# Mutations at the interface of a minibinder and a DUF1569 protein

A phenylalanine stood on a helix of the target, a DUF1569 domain-containing protein from Oceanospirillaceae, and a 67-residue minibinder gathered hydrophobic side chains around it. The structures and binding effects described here were all predicted by computation, and none was measured in a laboratory.

Target sequence: MSGLLQELQALNGQRLRSGTAWSVSEVFQHCAQSIRGSMDGYPQHYSSLFKHTAGSAALAVFRAAGSMRHNLTEGLPGMVAADPALEQEVALQMLLVALQDFMAYSAELAPHFAYGELDKTAYAAAHELHIRNHLQQIFPA

Starting binder: MFGFLSFDSLRPAFQANPGLARAFLAVLERALAAGGASPADRRWLRRFIRRARRVLRDHRRRHGRRR

Structure prediction before any mutation:
Amino acid sequence: MSGLLQELQALNGQRLRSGTAWSVSEVFQHCAQSIRGSMDGYPQHYSSLFKHTAGSAALAVFRAAGSMRHNLTEGLPGMVAADPALEQEVALQMLLVALQDFMAYSAELAPHFAYGELDKTAYAAAHELHIRNHLQQIFPA
Amino acid sequence: MFGFLSFDSLRPAFQANPGLARAFLAVLERALAAGGASPADRRWLRRFIRRARRVLRDHRRRHGRRR
């Protein structure tokens, strides 16, 4: 987690491009929303049956593999779409603040919309895997 | 729908480890057979089961194929 924070901080001031249909700004906003949801709650959830079967199994698989694969241009259920006009550096600061807030967060975490209830360690792993999957499609311009 | 997390998210792991696919399939088959799933849950259960079965069938063809 701290290594991820340092890697993201190093992106300040860098010219970046996205390998997906989302802009770099939209990717950063999306990642920030995902982290915020773990503290504030997600507006919509997959079914309880999904979370207790496919969802929990998926997270276990991703953690064992050390990598996550997900749809890199799909928003979070019920979250407001990223603002395409937001400057990249502002979106990066949103992500950095969200990650720092999560690292310091000591209250009870909200259930994940796809994976269900996670403790701090499992949530940190899920967030890092998610962000790193998006970062695989972020390149120097 | 499950746009963020879909069967495609799991397919590479299942292709690399068919035992995981078999365990996953067994869980979903039991959930479907139990009979209490909502219509929406039954739809994704059937879809994931079909796709997991396909992965296992393709694995057998590459490693223990019969005509």
């Amino acid at each position: 987690m701290s290594g991820l924070l340092q890697e993201l901080q190093a992106l300040n001031g860098q010219r970046l491009r996205s390998g997906t249909a989302w802009s770099v700004s939209e990717v950063f906003q999306h990642c920030a929303q995902s982290i915020r949801g773990s503290m504030d709650g997600y507006p919509q959830h997959y079914s309880s049956l999904f979370k207790h079967t496919a969802g929990s199994a998926a997270l276990a698989v991703f953690r064992a593999a050390g990598s996550m694969r997900h749809n890199l241009t799909e928003g979070l259920p019920g979250m407001v779409a990223a603002d395409p006009a937001l400057e990249q550096e502002v979106a990066l600061q949103m992500l950095l603040v969200a990650l720092q807030d999560f690292m310091a967060y000591s209250a009870e975490l909200a259930p994940h919309f796809a994976y269900g209830e996670l403790d701090k360690t499992a949530y940190a792993a899920a967030h890092e895997l998610h962000i790193r999957n998006h970062l695989q499609q972020i390149f120097p311009a | 729908m499950f746009g963020f997390l879909s069967f495609d998210s799991l397919r590479p792991a299942f292709q690399a480890n068919p035992g995981l696919a078999r365990a996953f399939l067994a869980v979903l088959e039991r959930a479907l057979a139990a009979g209490g799933a909502s219509p929406a849950d039954r739809r994704w259960l059937r879809r994931f089961i079909r796709r997991a079965r396909r992965v296992l069938r393709d694995h057998r063809r590459r490693h223990g194929r019969r005509r």

That phenylalanine, target F50, met both the binder's N-terminal loop and its third helix. Each round mutated the working design, the best binder up to that point.

## The N-terminal loop and helix 1

Round 1 combined the loop mutations F2L and F4D, and predicted affinity fell sharply. Binder F2 had rested on target Y46 and F50, while F4 lay against target H70, F113 and H130. The variant could not be placed reliably and was dropped. A charge among those rings was plausibly costly, although the two mutations were not separated.

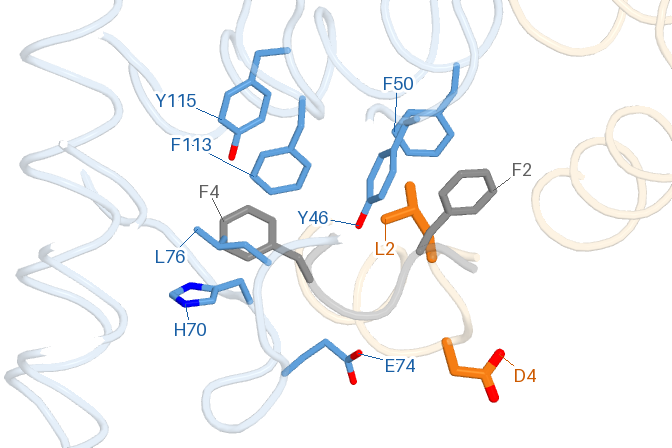
F4D and F2L, overlaid on the earlier pose near target Y46, F50, H70 and F113, with old side chains gray, new ones orange and target residues blue. Throughout, dashed lines are the polar contacts of just the one model drawn; the text follows the consensus of the predictions, so the two can differ.

In round 2, M1Y, F2M and A13V together were predicted to diminish binding. Binder V13, in helix 1, gained packing against target V61 and A65, but Y1 found no steady partner and M2 only grazed target E74. Losing the ring against target Y46 and F50 may have outweighed the gain, and the set was discarded.

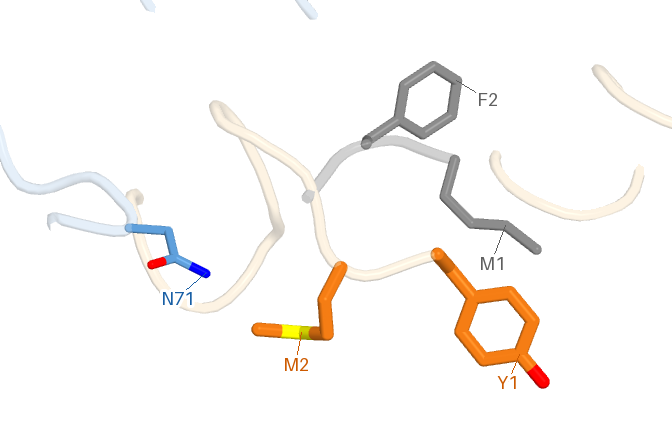
F2M and M1Y near target N71, with the old binder laid onto the new pose.

Round 3 paired F4D with L45A in helix 3, and computed binding went far down. No dependable pose emerged, and neither mutation was kept. Because binder L45 had only brushed target L49, suspicion fell mainly on the aspartate, which this variant shared with that of round 1.

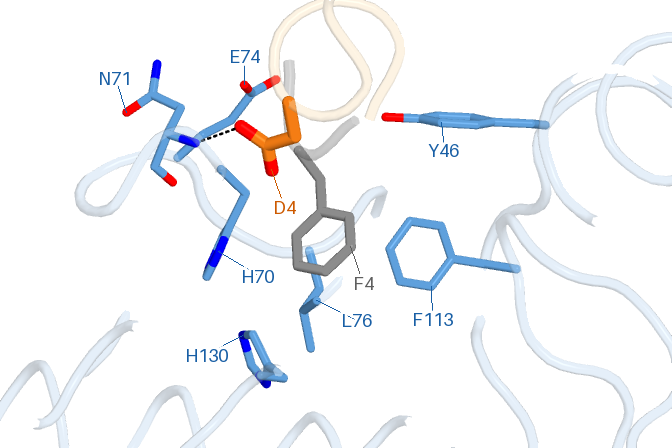
F4D among target Y46, H70, L76, F113 and H130.

S9T, in round 4, was predicted to be severely damaging. Binder S9, in helix 1, had hydrogen-bonded to the backbone of target R69. Threonine retained the hydroxyl, but its extra methyl group may have crowded the site or strained the helix. With no reliable pose, the cause stayed uncertain, and serine remained.

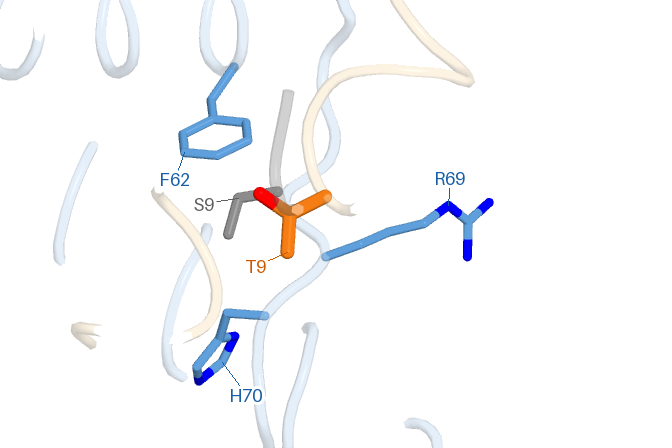
S9T beside target F62, R69 and H70.

Round 5 tested F2W, which left predicted affinity about the same. The tryptophan skimmed target N71 and E74 instead of lying on Y46 and F50, suggesting some latitude in where a ring at this loop position sat. It was not adopted in this round.

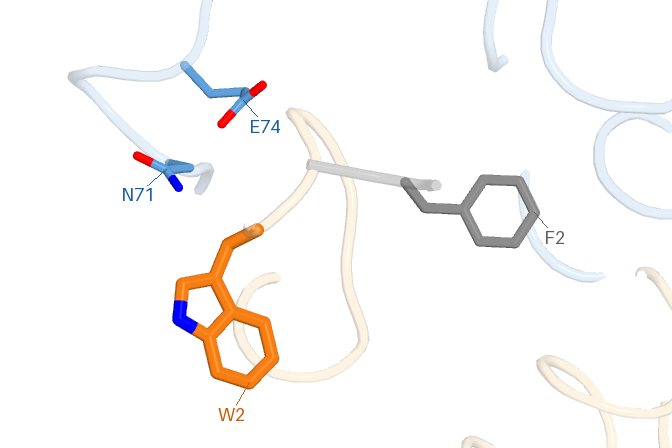
F2W near target N71 and E74, with the old binder superimposed on the new pose.

## Helices 2 and 3 on the target's helical face

Round 6 combined F2W with F24Y, and computed binding went up. Binder Y24, in helix 2, preserved the packing against target A54 and A57, reached A58, and hydrogen-bonded to the backbone of A54. W2 this time lay on target Y46 and F50, while binder L20 and A31 gained contact with target A64 and T53, respectively. Since F2W alone had been neutral, the tyrosine was the likelier source of the gain. Both mutations entered the working design.

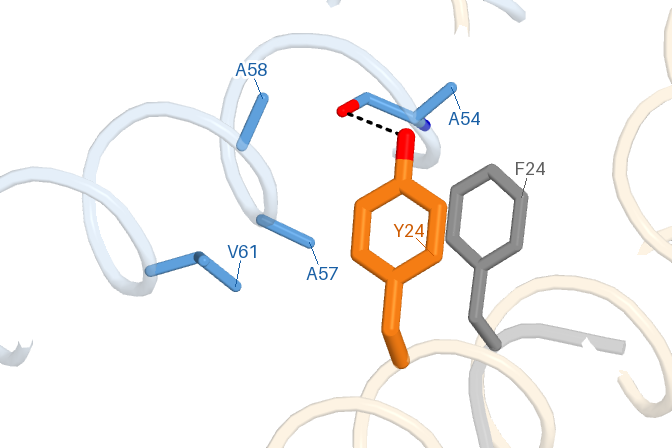
F24Y against target A54, A57, A58 and V61.

In round 7, L20Y was predicted to be tolerated, with little change in binding. The leucine in helix 2 had contacted target A64, and tyrosine extended this to V61 and A65. The broader contact brought no evident benefit, so leucine stayed.

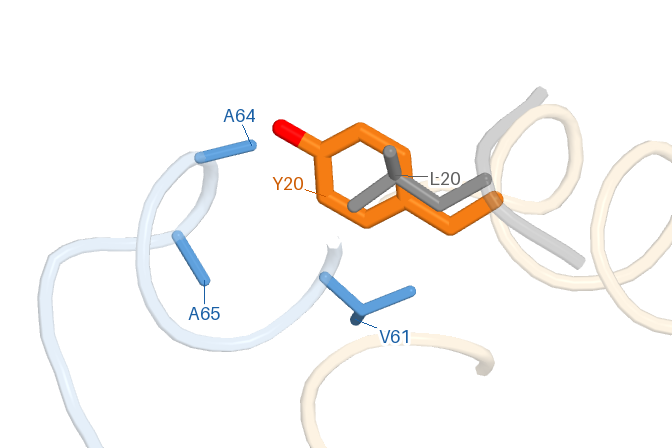
L20Y facing target V61, A64 and A65.

F48W, in round 8, was predicted to boost binding. In the working design this helix 3 residue had rested on target F50, and the larger indole spanned both F50 and A54. Fuller coverage of that nonpolar patch probably outweighed the loss of contact between binder L28 and target T53. W48 was carried forward.

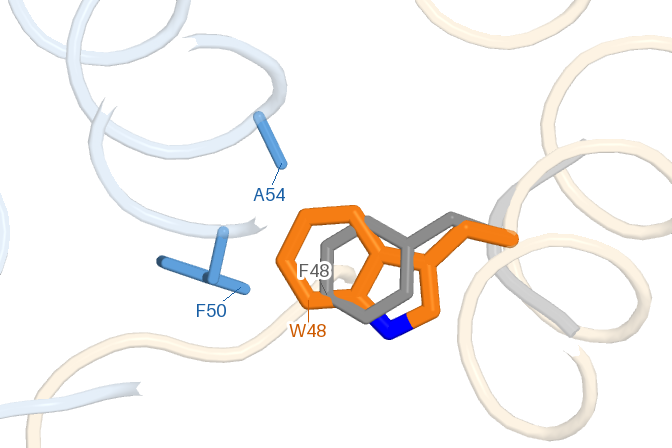
F48W next to target F50 and A54.

Round 9 introduced F4L, V27I and L45F, and predicted affinity fell steeply. Binder L4 still met target H70 and F113 but no longer reached L76 or H130. I27 matched the contacts of valine, and F45 settled on target L49, while binder W44 and W48 both lost target A54. An underfilled site at position 4 or a shifted helix 3 could each have contributed. All three mutations were dropped.

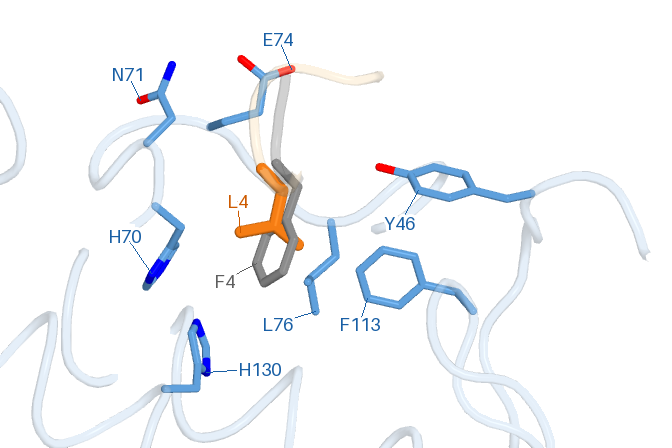
F4L among target H70, L76, F113 and H130.

With L45E in round 10, computed binding went down. Leucine and glutamate alike made only glancing contact with target L49, so the contacts did not explain the decline. The working design kept leucine in helix 3.

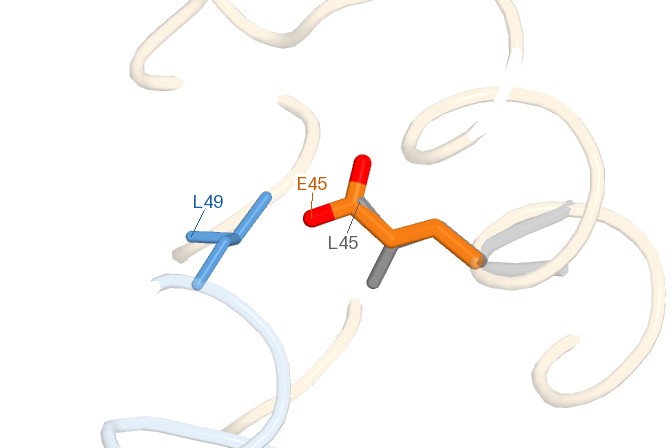
L45E beside target L49.

Round 11 made the helix 2 mutation V27T, and predicted affinity held steady. Valine had touched target T53 and A57, whereas the similarly shaped but more polar threonine touched only T53. The A57 contact appeared dispensable, but with no gain, V27 remained.

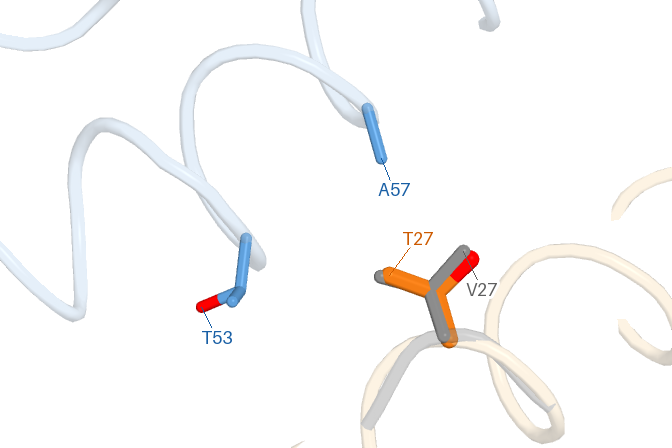
V27T near target T53 and A57.

## The ring-lined pocket and its rim

In round 12, the combination of W2H, F4W and L20Y was predicted to be advantageous. Binder W4 retained the phenylalanine's contacts with target H70, L76, F113 and H130, extended to M68, H112, A114 and Y115, and made a backbone hydrogen bond to target Y46. H2 lay against target Y46 as well as F50, and Y20 again covered target V61, A64 and A65. Better filling of the pocket by the indole was a plausible explanation, though this round did not isolate it. All three mutations joined the working design.

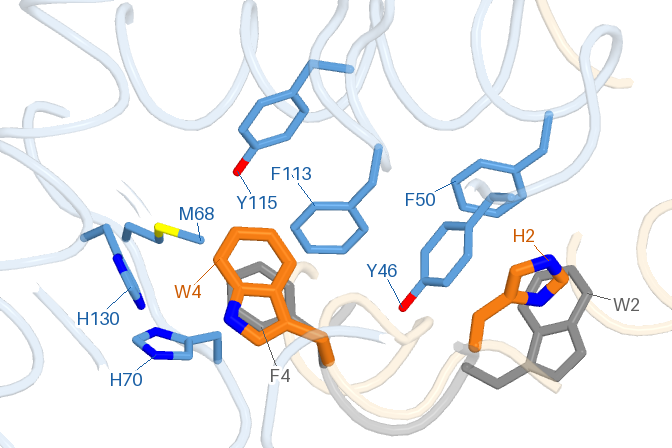
F4W and W2H with target Y46, F50, M68, H70, F113, Y115 and H130.

L5T and Y20W, in round 13, were predicted to diminish binding greatly. Binder L5, in the loop, had nestled against target F50, A58, F62 and Y115, with a backbone hydrogen bond to Y46. The smaller, polar threonine kept only F50, and neighbouring W4 lost target M68 and A114 while gaining a hydrogen bond to Y115. W20 had the same partners as tyrosine, which made L5T the likelier cause. Neither was retained.

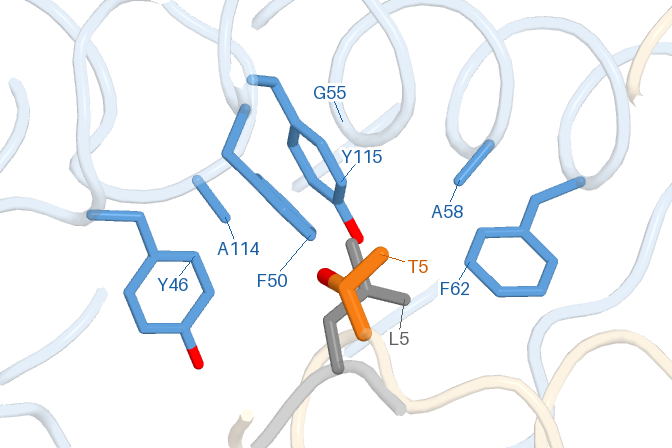
L5T among target Y46, F50, A58, F62 and Y115.

Round 14 tested W4D alone, and predicted affinity fell. Of the pocket residues, aspartate reached only target H70. Binder H2 also lost target Y46 and F50, and S9 exchanged its hydrogen bond to target R69 for packing against H70. The indole, which was kept, therefore seemed both to fill the pocket and to position the nearby chain.

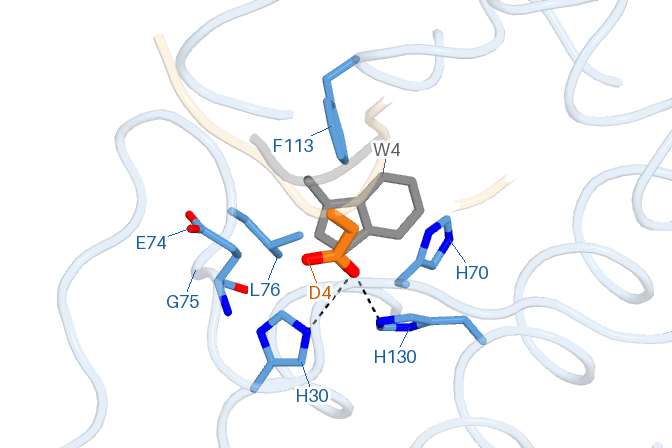
W4D near target H70, L76, F113 and H130.

After G3Q in round 15, computed binding was essentially unchanged. The loop glycine had lightly touched target Y46, N71 and E74, whereas glutamine leaned on E74, as did binder W4. Added contact with this charged residue apparently offered little, and glycine stayed.

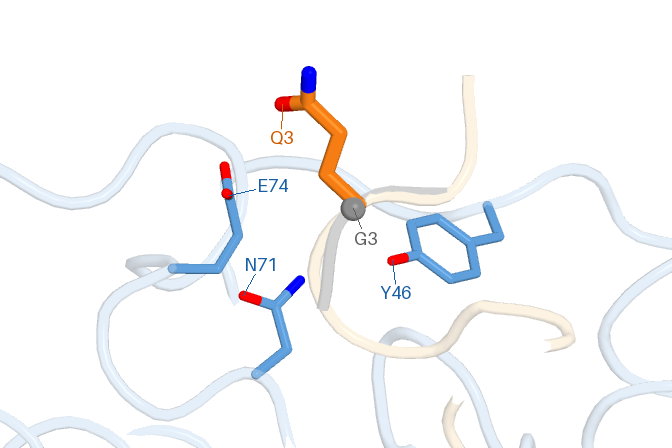
G3Q beside target Y46, N71 and E74.

Round 16 brought together H2F, Y20L and D58E, which were predicted to be tolerated without improving binding. Binder F2 had the same target partners as histidine, L20 drew back to target A64, and position 58 in helix 3 had no stable contact either way. The bond from binder S9 to target R69 also lapsed. Because W4 persisted while its round 12 companions were replaced, the result supported it as the main source of that earlier gain. The working design was unchanged.

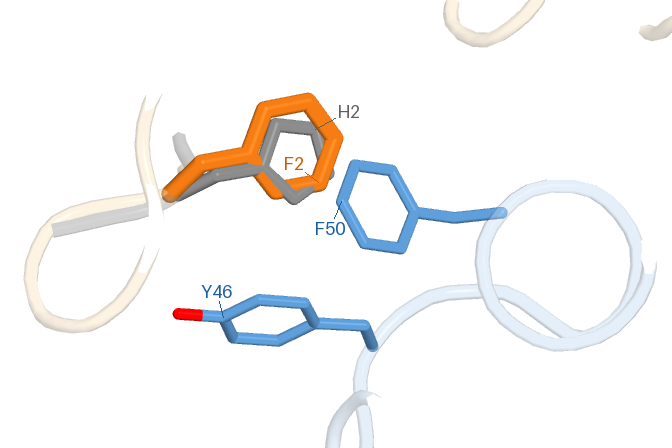
H2F against target Y46 and F50.

In round 17, L5K sent computed binding sharply down. The variant had no trustworthy pose and was set aside. Lysine would have brought a charge to the hydrophobic surface of target F50, A58 and F62, and together with round 13 this suggested that the position needed nonpolar bulk.

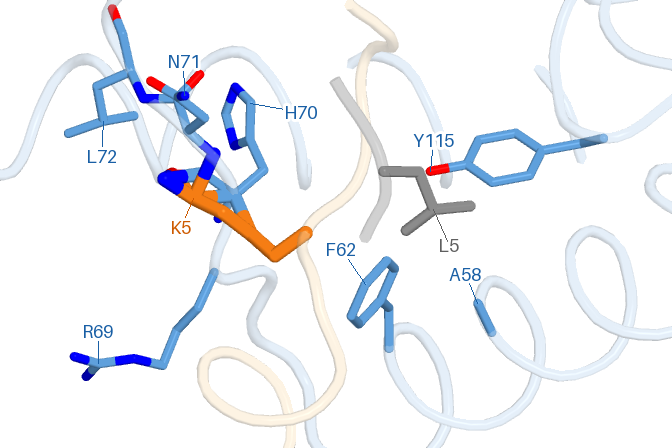
L5K near target A58, F62, H70 and Y115.

## The polar contact of helix 3

D41M, in round 18, was predicted to be highly damaging. Binder D41 had hydrogen-bonded to target S47 and rested against L49. Methionine made neither contact and lay on target F50, which binder W48 no longer reached; W4 and L5 also lost target M68 and Y115, respectively. The polar bond may have held helix 3 in register, and aspartate was retained.

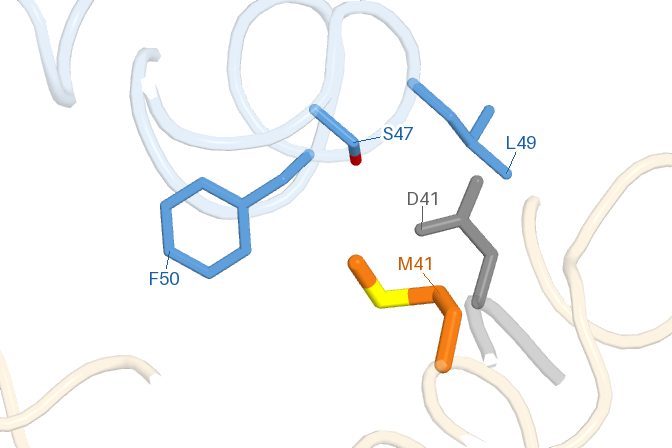
D41M with target S47, L49 and F50.

## The interface as a whole

The best design overall was the one formed in round 12. It differed from the start by F2H, F4W, L20Y, F24Y and F48W, its predicted binding was far stronger, and its interface was modelled with confidence.

Final binder: MHGWLSFDSLRPAFQANPGYARAYLAVLERALAAGGASPADRRWLRRWIRRARRVLRDHRRRHGRRR

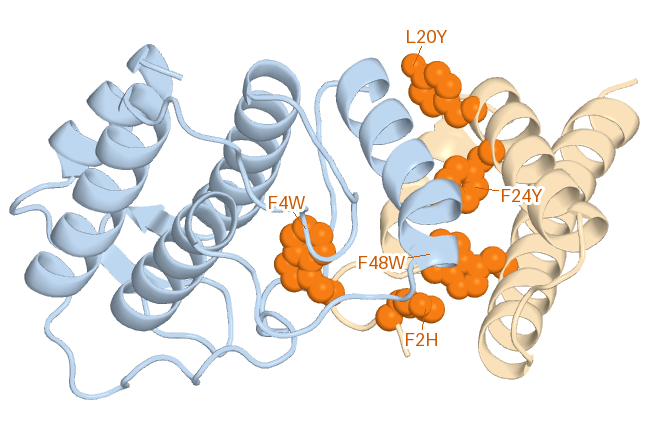
The final complex, with the target pale blue, the binder pale orange and the side chains that differ from the start as orange spheres.

The predictions favored a binder anchored by its N-terminal loop. Position 4 called for a large aromatic side chain, with tryptophan the best of those tried, in the pocket around target H70, F113 and H130. Position 5 called for a hydrophobic residue such as leucine against target F50, A58 and F62. Along the target's helical face, the favored residues were tyrosine at binder position 24, which could both cover the alanines and bond to the backbone of target A54, and tryptophan at position 48, over target F50 and A54. Small polar residues completed the interface, with serine at position 9 facing the backbone of target R69 and aspartate at position 41 facing target S47.

Binder position 2 accepted several aromatic rings, and positions 3, 20 and 27 tolerated some change, so added contact alone did not ensure higher predicted affinity. The predictions argued against smaller or charged side chains at positions 4 and 5, threonine at position 9, glutamate at position 45, and trading the hydrogen bond at position 41 for hydrophobic packing.